A histidine on a helix of this target, the response regulator receiver domain-containing protein from Pedobacter, offers a binder both a ring to lean against and nitrogens for hydrogen bonding. Around it lie a second helix and nearby loops. The binder is a nanobody, numbered sequentially along its chain. All structures and binding outcomes here come from computer prediction, and none has been measured.

Target: MELKKILVIDTEIHMLNLLGVILKGRYDLSMQSGPVEAMQWLHKGNMPDIIISEINMPYMSGSELISNLKISGLYRHIPIIVLSGIKDLSTQISAIPFKVDAYFSKPFNPLDLEMAMSNILASHAVN

Starting nanobody: EVQLVESGGGVVQPGGSLRLSCVASRIISGEYIMAWYRQTPGNQRDWLATIFINPFPIYADSVKGRFTVSRDNAKNTVYLQMNSLRPEDTALYYCRDDMGVYWGQGTLVTVSS

Structure prediction before any mutation:
Amino acid sequence: MELKKILVIDTEIHMLNLLGVILKGRYDLSMQSGPVEAMQWLHKGNMPDIIISEINMPYMSGSELISNLKISGLYRHIPIIVLSGIKDLSTQISAIPFKVDAYFSKPFNPLDLEMAMSNILASHAVN
Amino acid sequence: EVQLVESGGGVVQPGGSLRLSCVASRIISGEYIMAWYRQTPGNQRDWLATIFINPFPIYADSVKGRFTVSRDNAKNTVYLQMNSLRPEDTALYYCRDDMGVYWGQGTLVTVSS
């Protein structure tokens, strides 16, 4: 059985490395260093089961990235988890006109992240 | 439902330029995501460029710096400006609406001397 594919988007290499350690072996990870690279990866025909994304990024803010994903007929069904060190994350998430499936402030508890991922994947597997 | 019609294809010499147009049959809000693809015989369609809502467009590495996508919302039209054309750019070119995942019929571009 193939591992679930996770697209991870963060401009900080240390965060990408950390998530790689936490999630490696349990998921098929694709690490992208920014929103443009992530959108290119998707448009090349790749389809993740979950997107884990920062929102404080250059060129395309996380709210812009989330909006472009949610209006797309190809991508709007992909669950999105926000993982961010931005100040007052709950307020920033509330300002996004589209719902995300979960969000966590950095520093985060890996068990809470993994539980959210498992819950999301279980609900999508039934469908 | 949106119907898409590509035009502007033709025969051009290497190093030449063409501008493709993709016209939607219905009014497209400024919130549309549109993409360009191309296809050679026996191969899958290759992604070239996408224009998003309110940031700049993105491009495949093979065309970056040579192709430019743009949008005229008043005309319900997306353009692909193709410069410095090469023989390997010979293909059937398609636009695609990413909201409803609709394809145009394609316009042929041939680059040869």

At the start, the nanobody's CDR2 and framework W47 meet the helix bearing the target's H43. CDR1 and CDR2 reach the second helix at N68 and I71, while CDR3 follows the target loop from G73 to R76. Every substitution below is in the nanobody.

## Round 1: M99V and V101I

In CDR3, M99 forms backbone hydrogen bonds with the target's G73 and R76, and V101 rests against G73 and L74. With both substituted, predicted affinity increases, and this becomes the running best.

V99 and I101 keep those contacts, while nanobody I33 and I53 engage more of the second helix and some contacts elsewhere lapse. Valine favors an extended backbone and may steady the hydrogen bonds, though the larger I101 could also contribute.

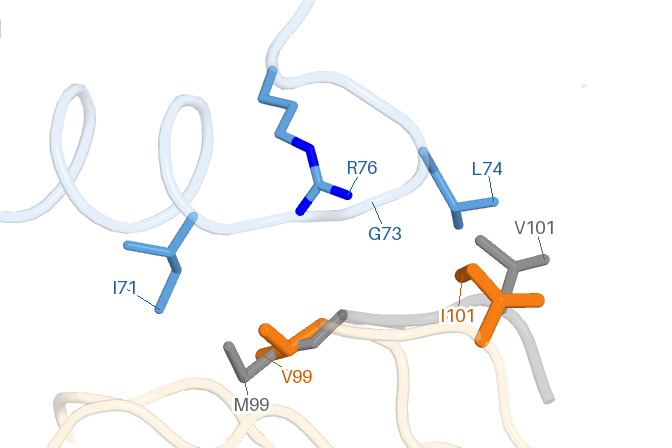
M99V and V101I near target I71, G73, L74 and R76, with old side chains gray, new ones orange and target residues blue. The close-ups each come from a single predicted structure, whose polar contacts are dashed; the text goes by what most predictions agree on, which may be fewer bonds.

## Round 2: E31R and F52L

E31 in CDR1 only grazes the target's I71, and F52 in CDR2 lies against M39, H43 and N68. The predicted effect is large and positive, so both substitutions are carried forward.

R31 still just brushes I71. L52 keeps M39 and N68 but releases H43. Nanobody W47 gains the target's Q40 and K44, and N54 hydrogen-bonds to N68. A smaller side chain at 52 may let CDR2 settle better, but its share cannot be separated from the charge reversal at 31.

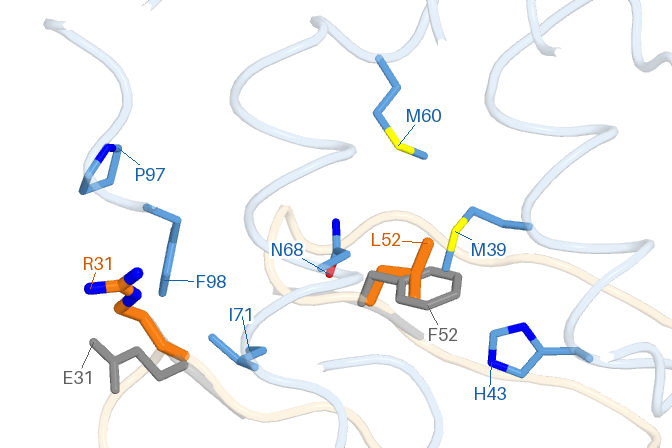
F52L and E31R with target M39, H43, M60, N68 and I71.

## Round 3: L52V and Y59N

L52 bridges the target's M39 and N68, and nanobody Y59 hydrogen-bonds through its backbone to the target's Q40. Predicted affinity decreases sharply, and the running best stays.

N59 preserves the backbone bond, but V52 no longer reaches M39, and the nanobody's W47, N54 and I58 lose contacts. Valine's shorter reach is the likelier cause.

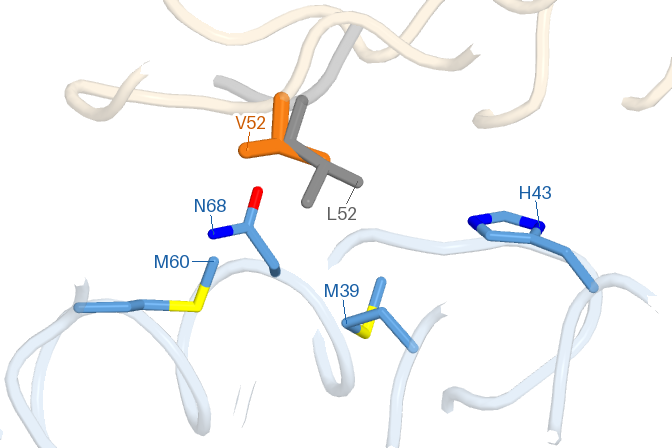
L52V with target M39, H43, M60 and N68.

## Round 4: L52V, Y59D and D98G

The same CDR2 positions, facing the target's M39, N68 and Q40, change along with D98 in CDR3, whose backbone pairs with the target's G73. The combination is expected to reduce affinity greatly and is dropped.

The variant has no reliable placement on the target, so its contacts cannot be read. Valine may again fall short, and glycine may loosen CDR3.

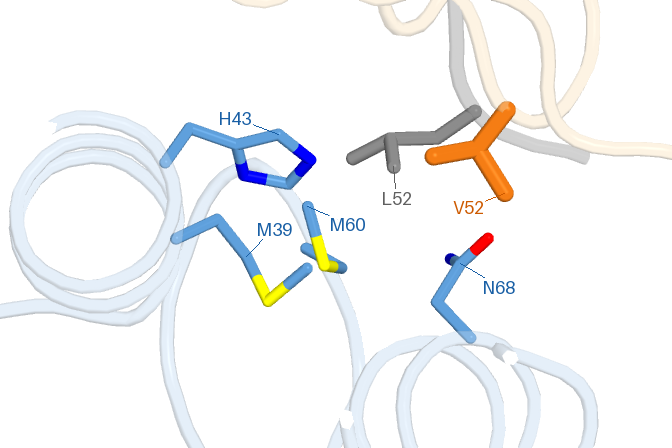
L52V, laid onto the earlier design's pose, with target M39, H43, M60 and N68.

## Round 5: I58V and V99I

I58 in CDR2 covers the target's M39, Q40 and H43, while V99 makes the backbone bonds to G73 and R76. Predicted affinity is lower, and neither substitution is kept.

V58, a carbon shorter, loses H43. I99 gains I71 but gives up the bond to R76. Weaker coverage of the helix or a shifted CDR3 could each account for the decline.

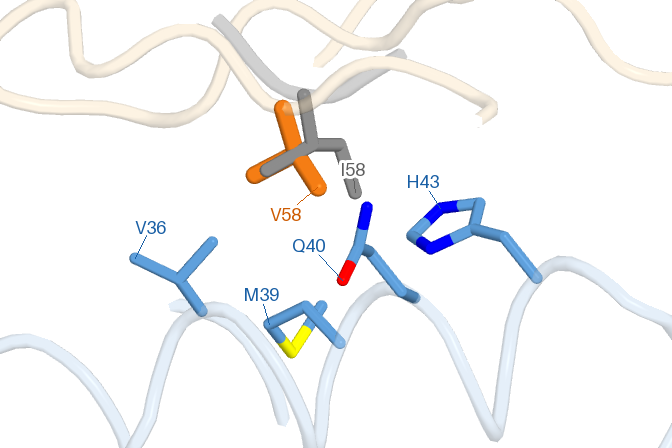
I58V with target V36, M39, Q40 and H43.

## Round 6: I33N and L52Y

I33 in CDR1 sits against the target's N68, I71 and S72, and L52 against M39 and N68. The predicted effect is negative, leaving the running best in place.

Y52 adds contact with M60 and a hydrogen bond to H43. However, N33 makes only glancing contact, and nanobody I53 loses its backbone bond to N68. The new bond apparently cannot offset a looser hold on the second helix.

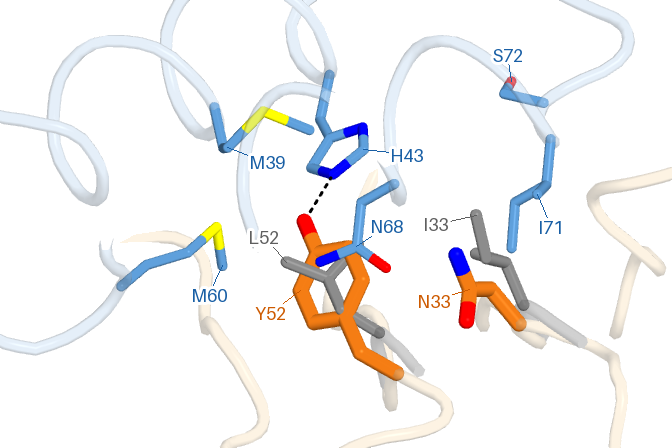
L52Y and I33N with target M39, H43, M60, N68, I71 and S72.

## Round 7: I33K, T50L and D98L

I33 contacts the target's N68, I71 and S72, T50 in CDR2 hydrogen-bonds to H43, and D98 pairs with the backbone of G73. Predicted affinity falls steeply, and the variant is set aside.

No dependable binding arrangement emerges. Lysine brings charge to a partly nonpolar patch, and leucine lacks threonine's hydroxyl, but no single substitution can be blamed.

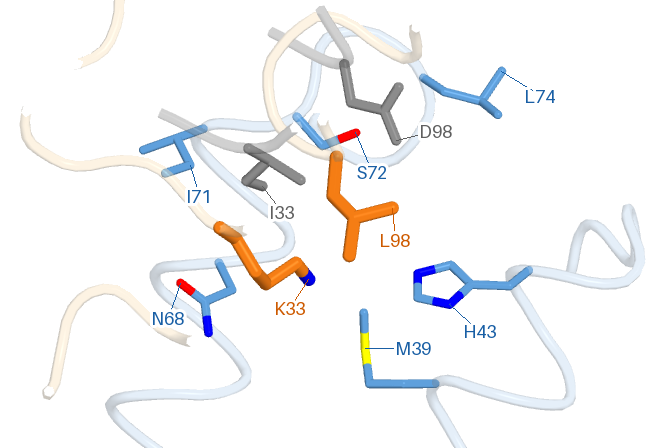
I33K and D98L with target H43, N68, I71, S72 and L74.

## Round 8: I28L and V99T

I28 in CDR1 has no lasting contact with the target, whereas V99 bonds to G73 and R76. Predicted affinity is essentially unchanged, and the running best is retained.

L28 also stays clear of the target, and T99 keeps the backbone bonds. Threonine has nearly valine's shape, suggesting that shape matters more than polarity here.

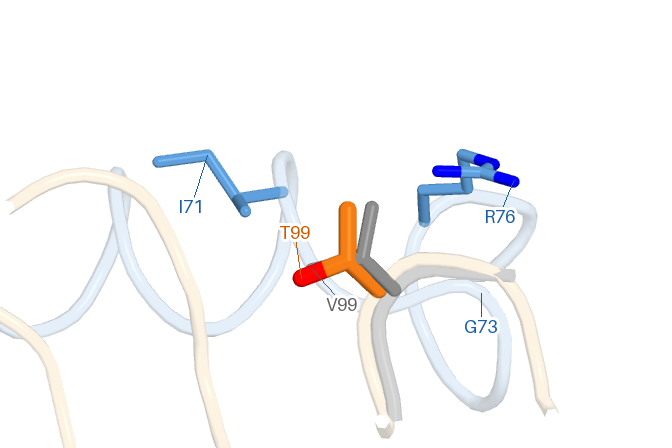
V99T with target I71, G73 and R76.

## Round 9: L52I and F56W

L52 touches the target's M39 and N68, and F56 in CDR2 nestles against the target's V36, Y59 and M60. Predicted affinity is much lower, so both substitutions are discarded.

I52 trades M39 for M60, and W56 loses V36. Nanobody W47, N54 and I58 lose the same contacts as in round 3. Isoleucine, like valine, branches next to the backbone, which may suit position 52 poorly, although the bulkier tryptophan could share responsibility.

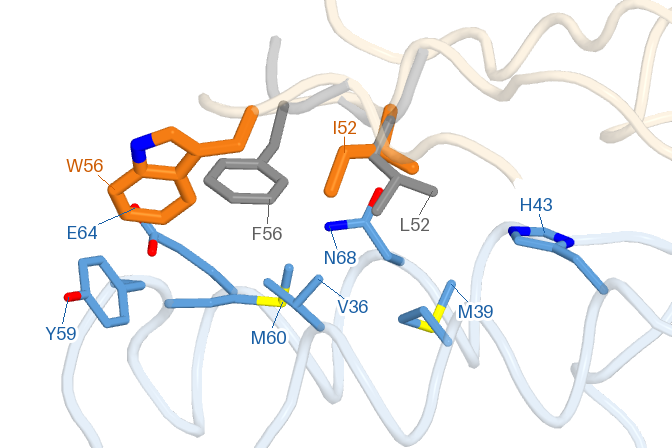
L52I and F56W with target V36, M39, Y59, M60 and N68.

## Round 10: I58L and V99L

I58 lies over the target's M39, Q40 and H43, and V99 bonds to G73 and R76. These substitutions are expected to reduce affinity and are not adopted.

L58 keeps the same partners, though nanobody F56 loses the target's Y59. L99 reaches I71 but forfeits the pairing with G73. As in round 5, a larger residue at 99 accompanies a lost backbone bond, which suggests that it displaces the loop.

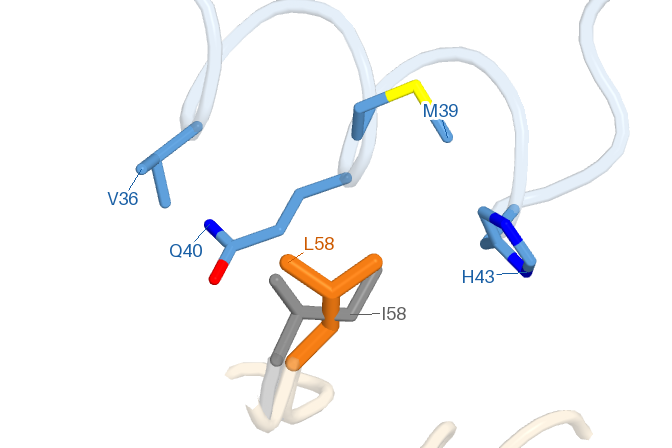
I58L with target V36, M39, Q40 and H43.

## Round 11: I53L and N54P

In CDR2, I53 contacts the target's S67, N68 and I71 and makes a backbone bond to N68. N54 hydrogen-bonds to E64 and N68. The predicted effect is about neutral, and the running best stands.

L53 retains only the backbone bond, and P54 simply rests against E64. These losses do not explain the even result, though proline's rigidity might compensate.

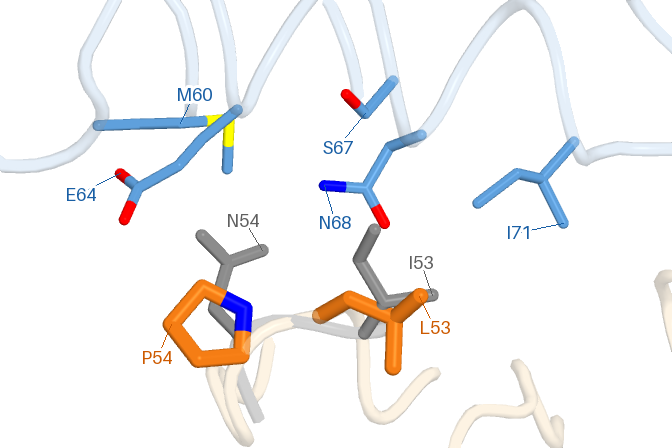
I53L and N54P with target M60, E64, S67, N68 and I71.

## Round 12: N54D and Y59I

N54 bonds to the target's E64 and N68, and nanobody Y59 bonds through its backbone to the target's Q40. Predicted affinity holds roughly steady, and neither change is carried forward.

D54 places a negative charge near E64 with no evident net cost. I59 preserves the backbone bond, which suggests that the tyrosine ring is dispensable.

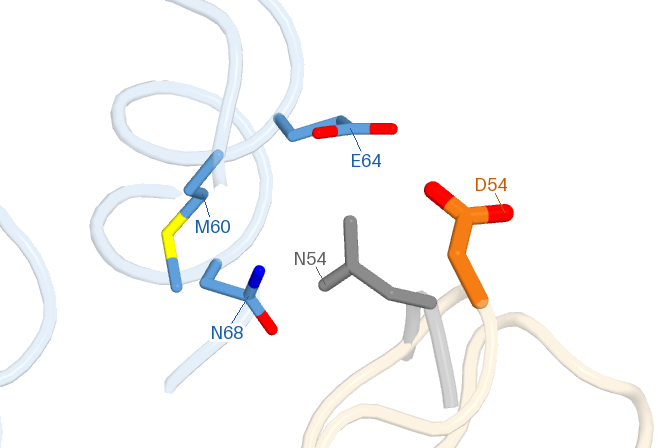
N54D with target M60, E64 and N68.

## Round 13: I28L, Y32T and G100D

I28 and Y32 in CDR1 and G100 in CDR3 all lack steady contact with the target. Together, the substitutions are expected to enhance affinity, and the variant becomes the running best.

L28 and T32 remain out of contact, D100 grazes the target's R76, and nanobody N54 loses its bond to N68. The contacts explain little. Attraction between aspartate and arginine is plausible, as is a change in loop shape.

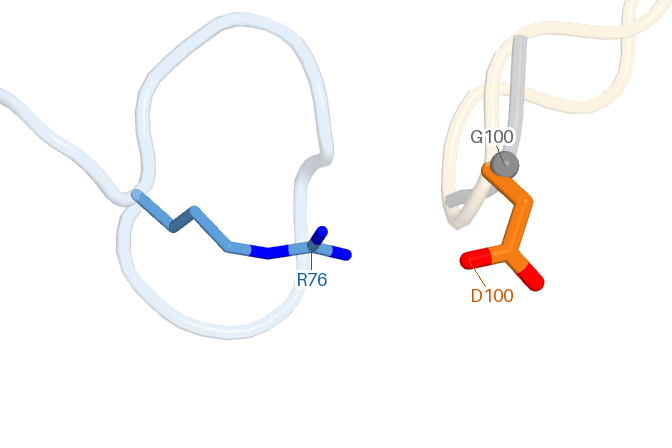
G100D with target R76.

## Round 14: R31W and L52Y

In the running best, R31 leans on the target's I71, and L52 on M39 and N68. Predicted affinity decreases, and the pair is rejected.

W31 keeps I71. Y52 again hydrogen-bonds to H43, while nanobody I58 loses H43 and gains V36. The ring may crowd its neighbor, though the loss of arginine may also matter.

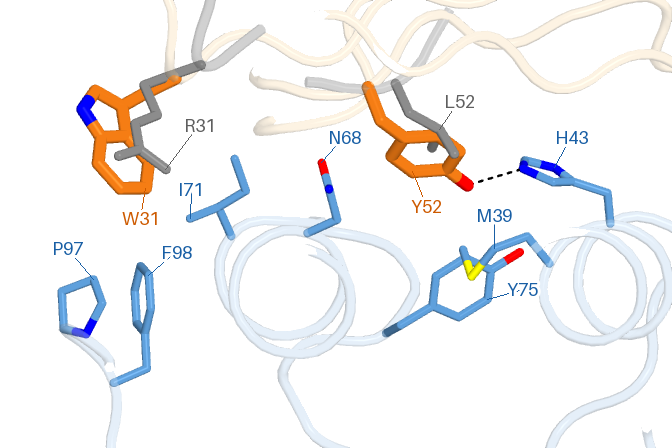
L52Y and R31W with target M39, H43, N68 and I71.

## Round 15: I58T, D98N and I101V

I58 contacts the target's M39 and H43, D98 pairs with G73, and I101 lies against G73 and L74. The predicted effect is strongly negative, so the running best is unaltered.

The variant cannot be placed with confidence. Every variant replacing D98 has ended this way, hinting that its carboxylate matters, but each also carries other substitutions.

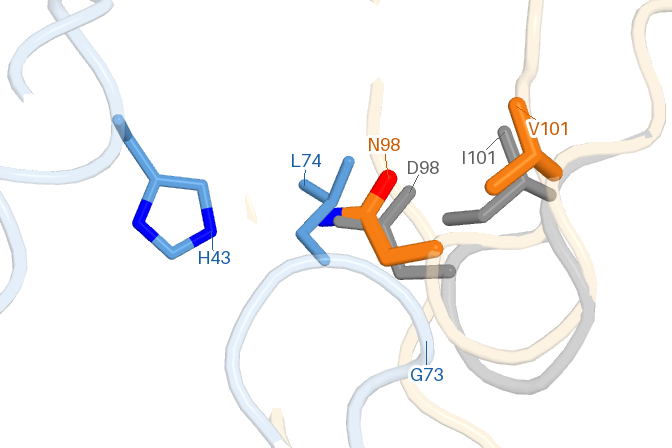
D98N and I101V, laid onto the earlier design's pose, with target H43, G73 and L74.

## Round 16: T50N and Y59T

T50 both touches and hydrogen-bonds to the target's H43, and nanobody Y59 makes the backbone bond to Q40. Predicted affinity is lower, and the substitutions are not kept.

N50 and T59 preserve these interactions, but nanobody I58 slips from the target's H43 toward V36. Since position 59 tolerates isoleucine, an altered fit at 50 is the likelier, though unproven, cause.

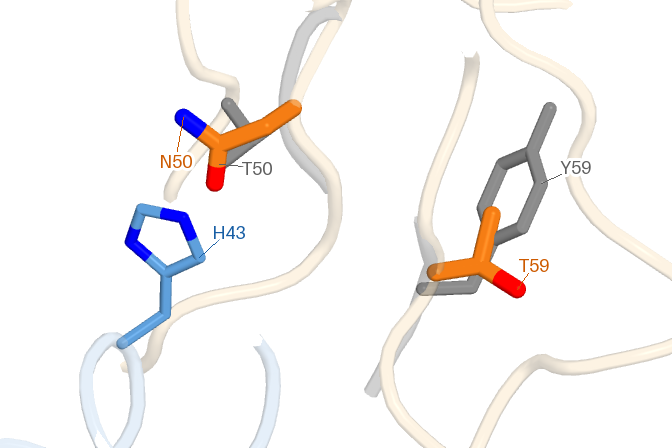
T50N and Y59T with target H43.

## What the target wants

The best design overall comes from round 13 and carries I28L, E31R, Y32T, F52L, M99V, G100D and V101I. Its predicted affinity is far higher than that of the starting nanobody, and its interface is modelled with confidence.

Final nanobody: EVQLVESGGGVVQPGGSLRLSCVASRILSGRTIMAWYRQTPGNQRDWLATILINPFPIYADSVKGRFTVSRDNAKNTVYLQMNSLRPEDTALYYCRDDVDIYWGQGTLVTVSS

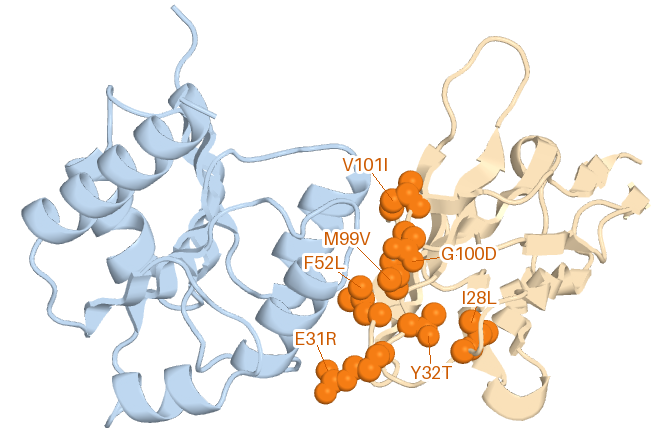
The final complex, with the target pale blue, the nanobody pale orange and side chains that differ from the start as orange spheres.

Because substitutions come in groups, each preference is an inference. Around the target's H43, the predictions favor a small hydrogen-bonding threonine at nanobody position 50, flanked by W47 and I58. They favor leucine at 52, spanning the target's M39 and N68, and phenylalanine at 56 against the target's V36, Y59 and M60. Along the second helix, they favor nonpolar I33, with R31 beside the target's I71.

In CDR3, the predictions favor intact backbone bonds to the target's G73 and R76, with aspartate at 98 and a compact valine or threonine at 99. D100 lies near the target's R76, and I101 covers L74. Nanobody positions 53, 54 and 59 appear more forgiving.

The predictions disfavor aromatic rings or branching next to the backbone at 52, polar or charged residues at 33, shorter side chains at 58, larger ones at 99, and replacement of T50 or D98.